Client: The target is an archaeal formylmethanofuran dehydrogenase subunit E family protein: MIELPEDLQILKRFHGHLGPYVVVGYKMGKIGRQKINGKVSAIVRTGTRRPLSCIIDGIQFSSSCTLGKGNISIVDDGKACATFTGSGLIIDVMLRDEIKKLIDSTMSSDTEEKIALDLFHKDDDELFIVREIESTTSG

The starting nanobody, numbered sequentially along its chain, is: QVQLQESGGGLVQPGGSLRLSCAASGSISSFLTAGWYRQPPGKQREWVATILSSGDTLYADSVKGRFAISRDNAKNTVYLQMNDLKPEDTAVYYCNAISRYGESWGQGTQVTVSS

This is the structural model for those sequences.
Amino acid sequence: MIELPEDLQILKRFHGHLGPYVVVGYKMGKIGRQKINGKVSAIVRTGTRRPLSCIIDGIQFSSSCTLGKGNISIVDDGKACATFTGSGLIIDVMLRDEIKKLIDSTMSSDTEEKIALDLFHKDDDELFIVREIESTTSG
Amino acid sequence: QVQLQESGGGLVQPGGSLRLSCAASGSISSFLTAGWYRQPPGKQREWVATILSSGDTLYADSVKGRFAISRDNAKNTVYLQMNDLKPEDTAVYYCNAISRYGESWGQGTQVTVSS
Repeated sequence: MIELPEDLQILKRFHGHLGPYVVVGYKMGKIGRQKINGKVSAIVRTGTRRPLSCIIDGIQFSSSCTLGKGNISIVDDGKACATFTGSGLIIDVMLRDEIKKLIDSTMSSDTEEKIALDLFHKDDDELFIVREIESTTSG
Repeated sequence: QVQLQESGGGLVQPGGSLRLSCAASGSISSFLTAGWYRQPPGKQREWVATILSSGDTLYADSVKGRFAISRDNAKNTVYLQMNDLKPEDTAVYYCNAISRYGESWGQGTQVTVSS
């Protein structure tokens, strides 16, 4: 209870606080990075309004898809999902609706870190729907 | 899919106490979260309390210090102890759980706080 995992300590310093959505983004970016070898690009459909937009920082941190490198794009759909592409793969990662509802109903300045830690320790299939598509030339 | 059944609601005077129970059809040790929501008359359903799989408990500001959520894995039951009840606590109280199979809701139990 006293110590944060090392990655979350660094993420918290990078982002400025540790909330549920930056951890969601961290886990999304790890999924994309692990499934795609080589160069990865990301499309994040959160828009730019907090708290949902904090997913962007988490994805940048864990996937190395960053504004500075030009391999991340933001779409203002207000959806907790991201698409990672590279090496002939398309990986679509979407936060399960019931998890998003839980976060949105329970998150506050004094609950956010507890929720973030809980999400960090969950398995990916408990939090996300992940779809993999191999990109093939005209079929 | 887990089925949830609330019990323990009723009529109570201001300052009184009630304990709500939420019995689950499956093991609650597998829940990602469990919690309580309430719907006051003529209002939207609102969050009350959550217990995380870590055992950490979270509360809405309106109930902090008065309500306590807990669970008993052996009995597959989630509890809401409600103390120092106020007329504004009058609502239908719903148990909620999230598991690998999705979200489950109970049918609700009425709590009425009236002098």

All structures and binding effects here are computed, not measured.

The first step is S53N+I98V. Binder S53, in CDR2, hydrogen-bonds to target D118 and K122, while I98, in CDR3, rests against target E98 and L102. Does the pair reduce the predicted hold?

Consultant: Yes, greatly, and no reliable pose emerges. Asparagine is bulkier than serine and valine is shorter than isoleucine, so either could spoil the fit.

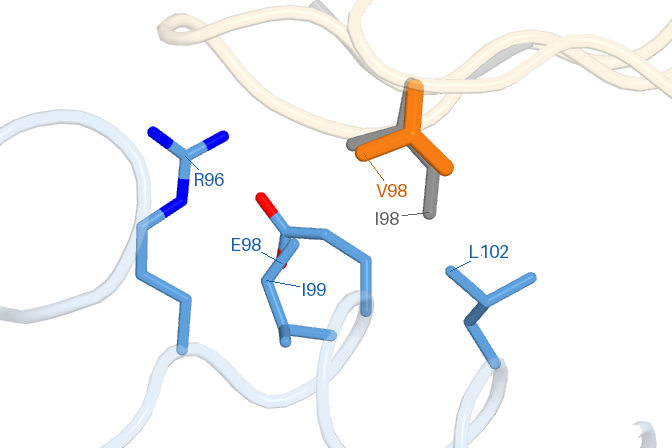
I98V overlaid on the earlier pose near target R96, E98, I99 and L102, with the old side chain gray, the new one orange and target residues blue. Throughout, dashed lines are the polar contacts of just the one model drawn; the description keeps to bonds found in a majority of the models.

Client: What's the verdict on T57I+I98F? Binder T57, in CDR2, only grazes target K114, and I98 lies against target E98 and L102.

Consultant: Unfavorable: weaker predicted binding. The nanobody docks differently, with F98 against target D92, I129, V130 and R131, and I57 making no consistent contact. The ring may not fit the original site, though neither swap is tested alone.

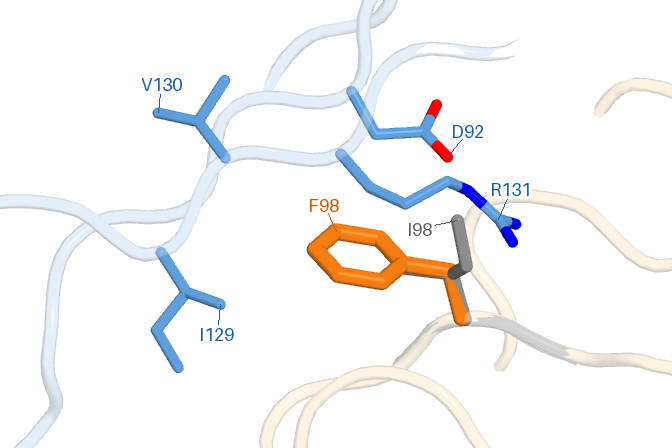
I98F near target D92, I129, V130 and R131, with the old binder overlaid on the new pose.

Client: Good or bad for binding: L52H+R100Q? Binder L52, in CDR2, leans on target K114 and D118. R100, in CDR3, forms salt bridges with target D123, D125 and E126, and its backbone bonds to target R96.

Consultant: Very bad, by prediction, with no trustworthy pose. Glutamine gives up the charge facing an acidic patch, and histidine replaces a greasy side chain with a polar ring. Both could hurt.

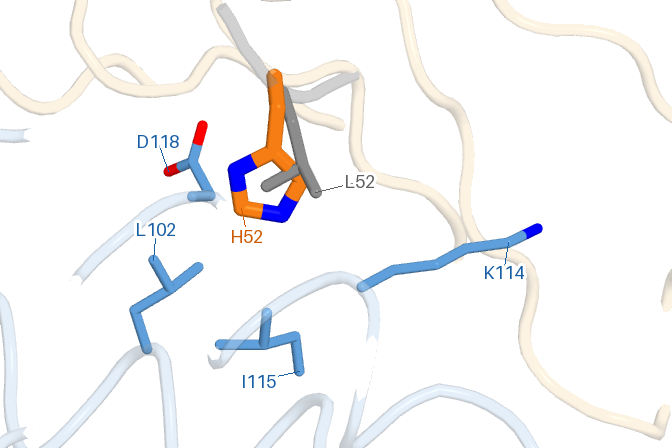
L52H overlaid on the earlier pose near target L102, K114, I115 and D118.

Client: Binder L32, in CDR1, sits against target K122 and E126, while T50, in CDR2, brushes target L102 and T106. Does L32M+T50K loosen the hold?

Consultant: Yes, the predicted hold falls sharply and the placement becomes uncertain. Lysine may put a long, charged chain where there is little room, but methionine could share the blame.

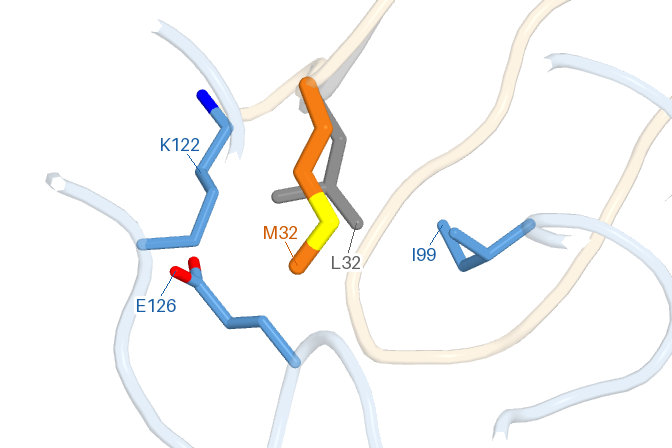
L32M overlaid on the earlier pose near target I99, K122 and E126.

Client: What's the verdict on S53Q alone, at the serine that bonds to target D118 and K122?

Consultant: Strongly unfavorable in the prediction, and no dependable pose is found. Glutamine can hydrogen-bond too, so polarity is apparently not enough. Serine's short reach may matter.

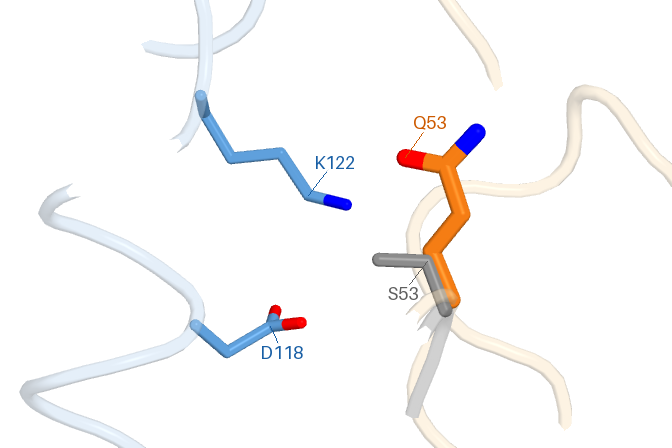
S53Q overlaid on the earlier pose near target D118 and K122.

Client: Good or bad: R100V, at the arginine paired with target D123, D125 and E126?

Consultant: Bad: predicted binding is far weaker, with no settled pose. Valine has neither the length nor the charge for those salt bridges, which suggests that the patch needs a positive partner.

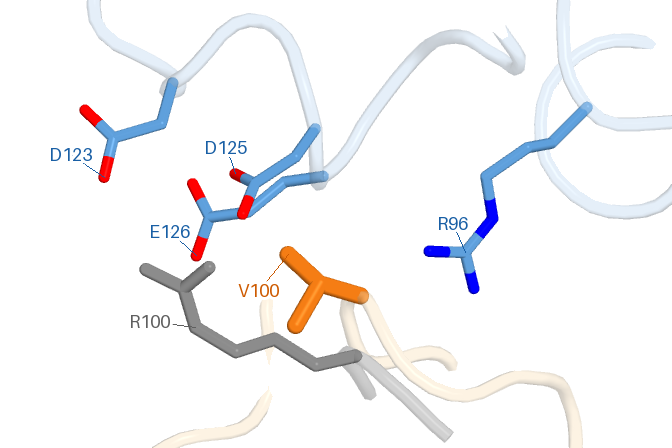
R100V overlaid on the earlier pose near target R96, D123, D125 and E126.

Client: Does L52Y, replacing the leucine against target K114 and D118, weaken the grip?

Consultant: Yes, the modelled grip is much weaker and the docking unreliable. Leucine probably fits closely against these helical residues, in a way a broad ring cannot.

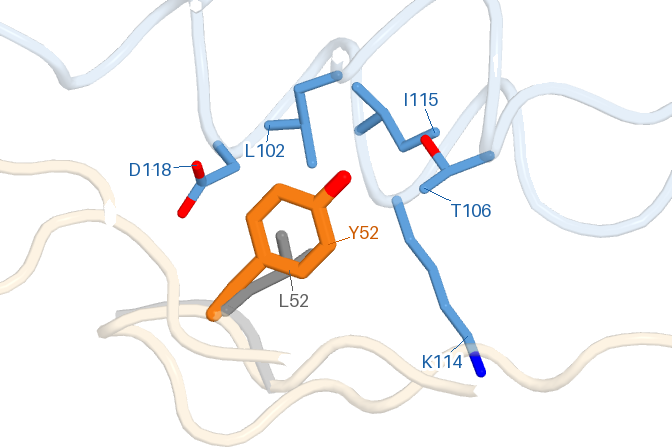
L52Y overlaid on the earlier pose near target L102, T106, K114, I115 and D118.

Client: What about T50Y+G102A? Binder T50 lightly touches target L102 and T106, and G102, in CDR3, skims target R96 and E98.

Consultant: Unfavorable: far weaker predicted binding, without a credible pose. Tyrosine may crowd the target, or losing glycine may constrain the loop. Light contact need not mean spare room.

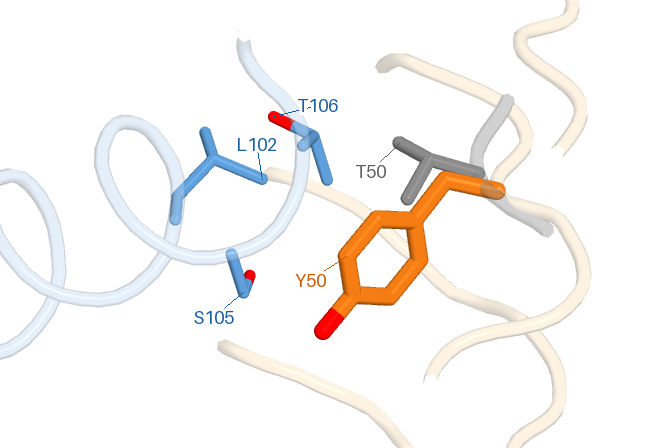
T50Y near target L102, S105 and T106.

Client: Good or bad: S53Y+S99D? Binder S53 bonds to target D118 and K122, and S99, in CDR3, bonds through its backbone to target R96.

Consultant: Neither: the prediction is about level, so the starting design remains the incumbent. Y53 only grazes target D118 and K122, while D99 keeps the backbone bond. Serine's bonds are evidently dispensable in this pairing. Aspartate might compensate, but that is untested.

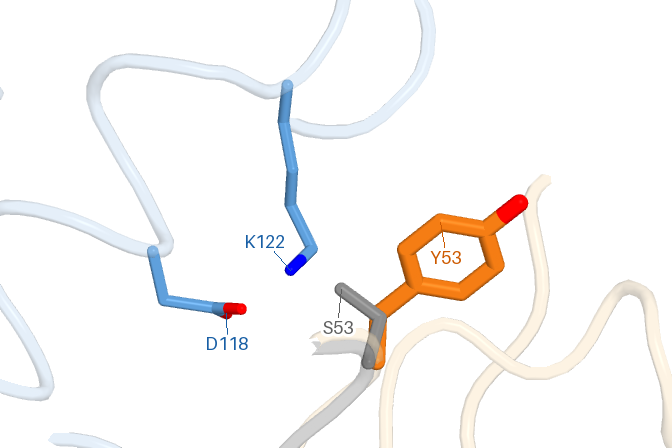
S53Y near target D118 and K122.

Client: Does S99Y, at that backbone link to target R96, reduce the hold?

Consultant: No, the predicted hold becomes firmer, and this is the new incumbent. Y99 keeps the same backbone bond, so its contacts don't explain the gain. The ring might influence the loop's shape.

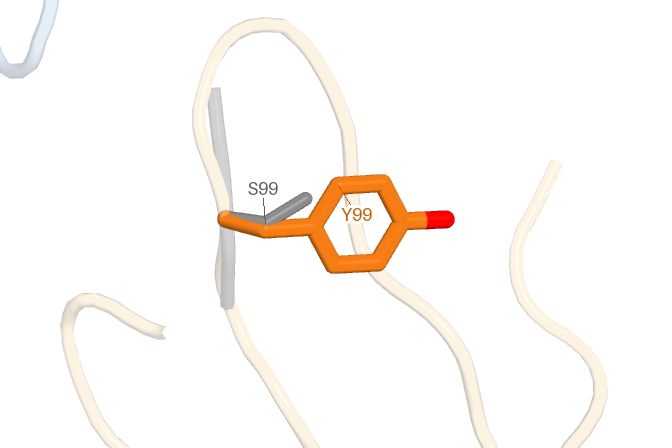
S99Y, with no target residue close enough to be drawn.

Client: What's the verdict on L52I, at the leucine beside target K114 and D118?

Consultant: Unfavorable: predicted binding drops steeply, and no convincing pose remains. Isoleucine is just as large and greasy but branches nearer the backbone, so shape seems to count here.

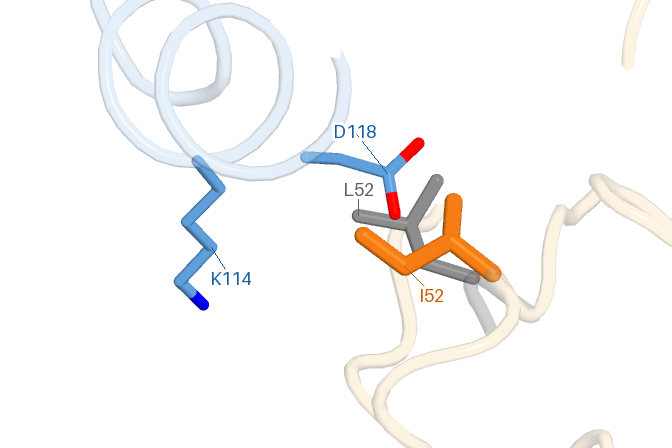
L52I overlaid on the earlier pose near target K114 and D118.

Client: Good or bad: R100K+Y101R in CDR3? In the incumbent, R100 pairs with target D123, D125 and E126, and Y101 hydrogen-bonds to target D125.

Consultant: Good, according to the prediction, and both swaps join the incumbent. K100 lies against target D125, forms a salt bridge with it and bonds through its backbone to target R96. R101 merely brushes R96. Keeping a positive charge at 100 probably preserves the anchor, but neither swap can take sole credit.

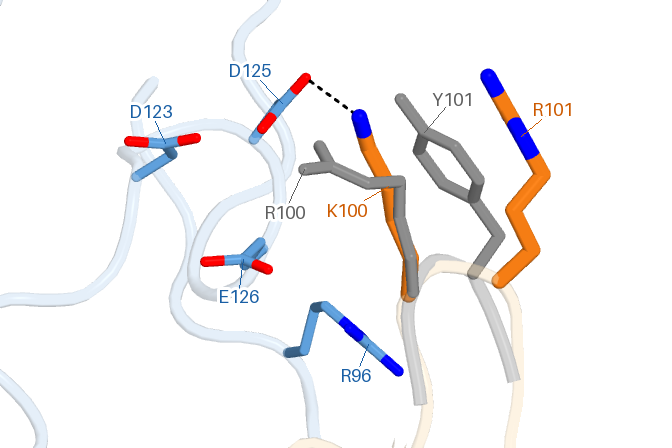
R100K+Y101R near target R96, D123, D125 and E126.

Client: Does S53L, removing the hydroxyl that bonds to target D118 and K122, reduce the hold?

Consultant: Yes, the predicted loss is large. L53 hardly reaches target D118. Binder Y99, K100 and G102 also lose their backbone bonds to target R96, while binder R101 presses against it, bringing like charges together. The disturbance seems to spread from CDR2 to CDR3.

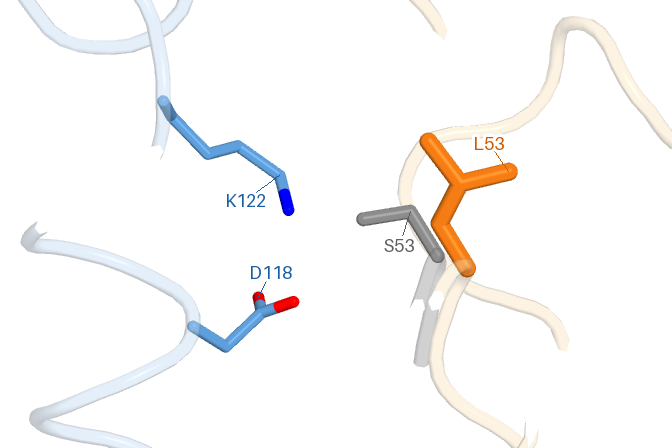
S53L near target D118 and K122.

Client: What's the verdict on E103V? This CDR3 glutamate rests on target E98.

Consultant: Indifferent: no real predicted change, so the incumbent stays. V103 rests on the same target residue, suggesting that this contact depends little on charge.

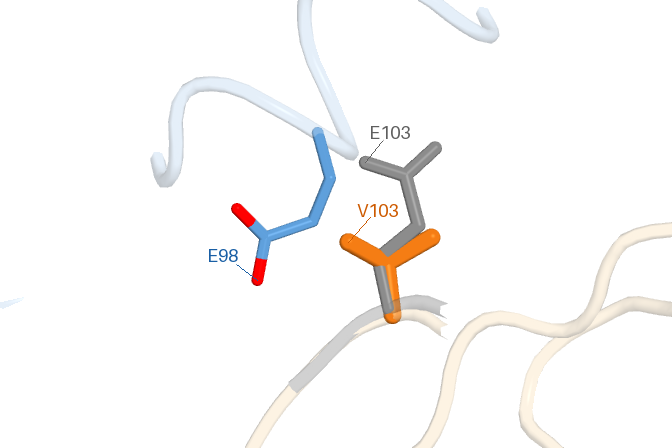
E103V near target E98.

Client: Good or bad: L52P+S53Y? In the incumbent, L52 sits against target D118, and S53 bonds to target D118 and K122.

Consultant: Very bad in the prediction, with the pose unresolved. Proline restricts the backbone and lacks leucine's reach. It is the likelier culprit, since Y53 is tolerated alongside D99, but the backgrounds differ.

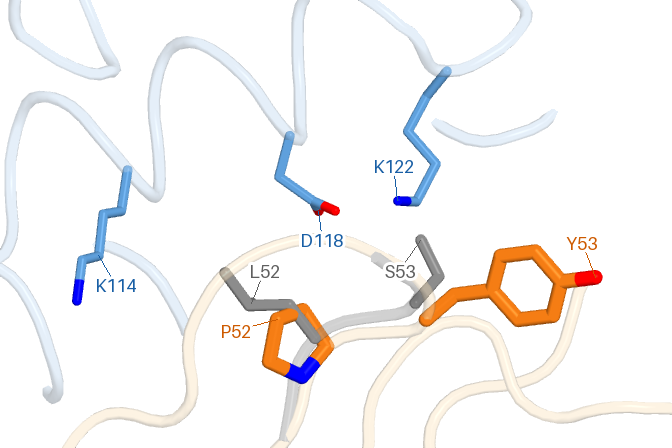
L52P+S53Y overlaid on the earlier pose near target K114, D118 and K122.

Client: Binder I98 now nestles against target E98, I99 and L102. Does I98L weaken the hold?

Consultant: Yes, the computed hold is far weaker, with no reliable docking. Only the branching changes, so this stretch of helix seems to favor isoleucine's particular shape. That fits the losses in the pairs containing valine or phenylalanine here.

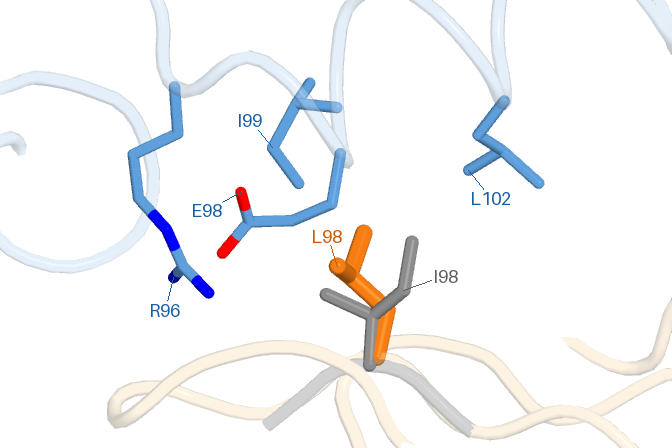
I98L overlaid on the earlier pose near target R96, E98, I99 and L102.

Client: What's the verdict on T33F? This CDR1 threonine touches target L102.

Consultant: Favorable: stronger predicted binding, and it becomes the incumbent. F33 keeps the contact with target L102 and also reaches target K122. The ring probably fills space between the leucine and the lysine's hydrocarbon stem.

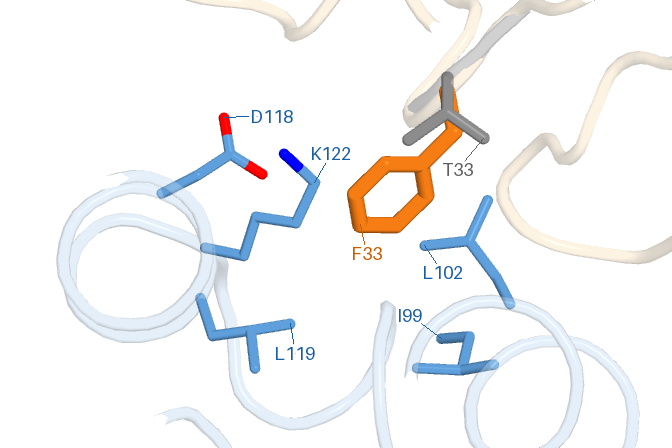
T33F near target I99, L102, D118, L119 and K122.

Client: Which design is best overall?

Consultant: The one carrying T33F+S99Y+R100K+Y101R. It is predicted to bind far better than the start, with a confidently modelled interface. Its sequence is: QVQLQESGGGLVQPGGSLRLSCAASGSISSFLFAGWYRQPPGKQREWVATILSSGDTLYADSVKGRFAISRDNAKNTVYLQMNDLKPEDTAVYYCNAIYKRGESWGQGTQVTVSS

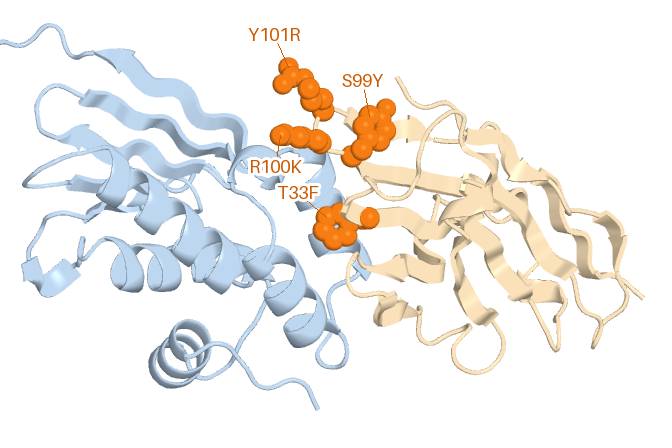
The final complex, with the target pale blue, the binder pale orange and the side chains that differ from the start as orange spheres.

Client: What does this target want from a binder?

Consultant: The predictions favor closely fitted nonpolar side chains on its helices: binder I98 against target E98 and L102, L52 against target K114 and D118, and F33 between target L102 and K122. At the polar edge, they favor serine at binder 53 for target D118 and K122, and a long positive residue at binder 100 near target D125. The CDR3 backbone bonds to target R96, and tyrosine is preferred at binder 99 for unclear reasons.

Other contacts persist without being tested individually. Binder L32 meets target K122 and E126, and L58 meets target T111, K114 and I115. In the framework, Y37 bonds to target S105, W47 covers target S105 and T106, and K64 pairs with target D110.

The predictions argue against reshaping binder 52 or 98, even by exchanging leucine and isoleucine, against neutralizing 100, and against glutamine or leucine at 53. Larger residues at binder 50 also look risky, though that evidence comes only from paired swaps.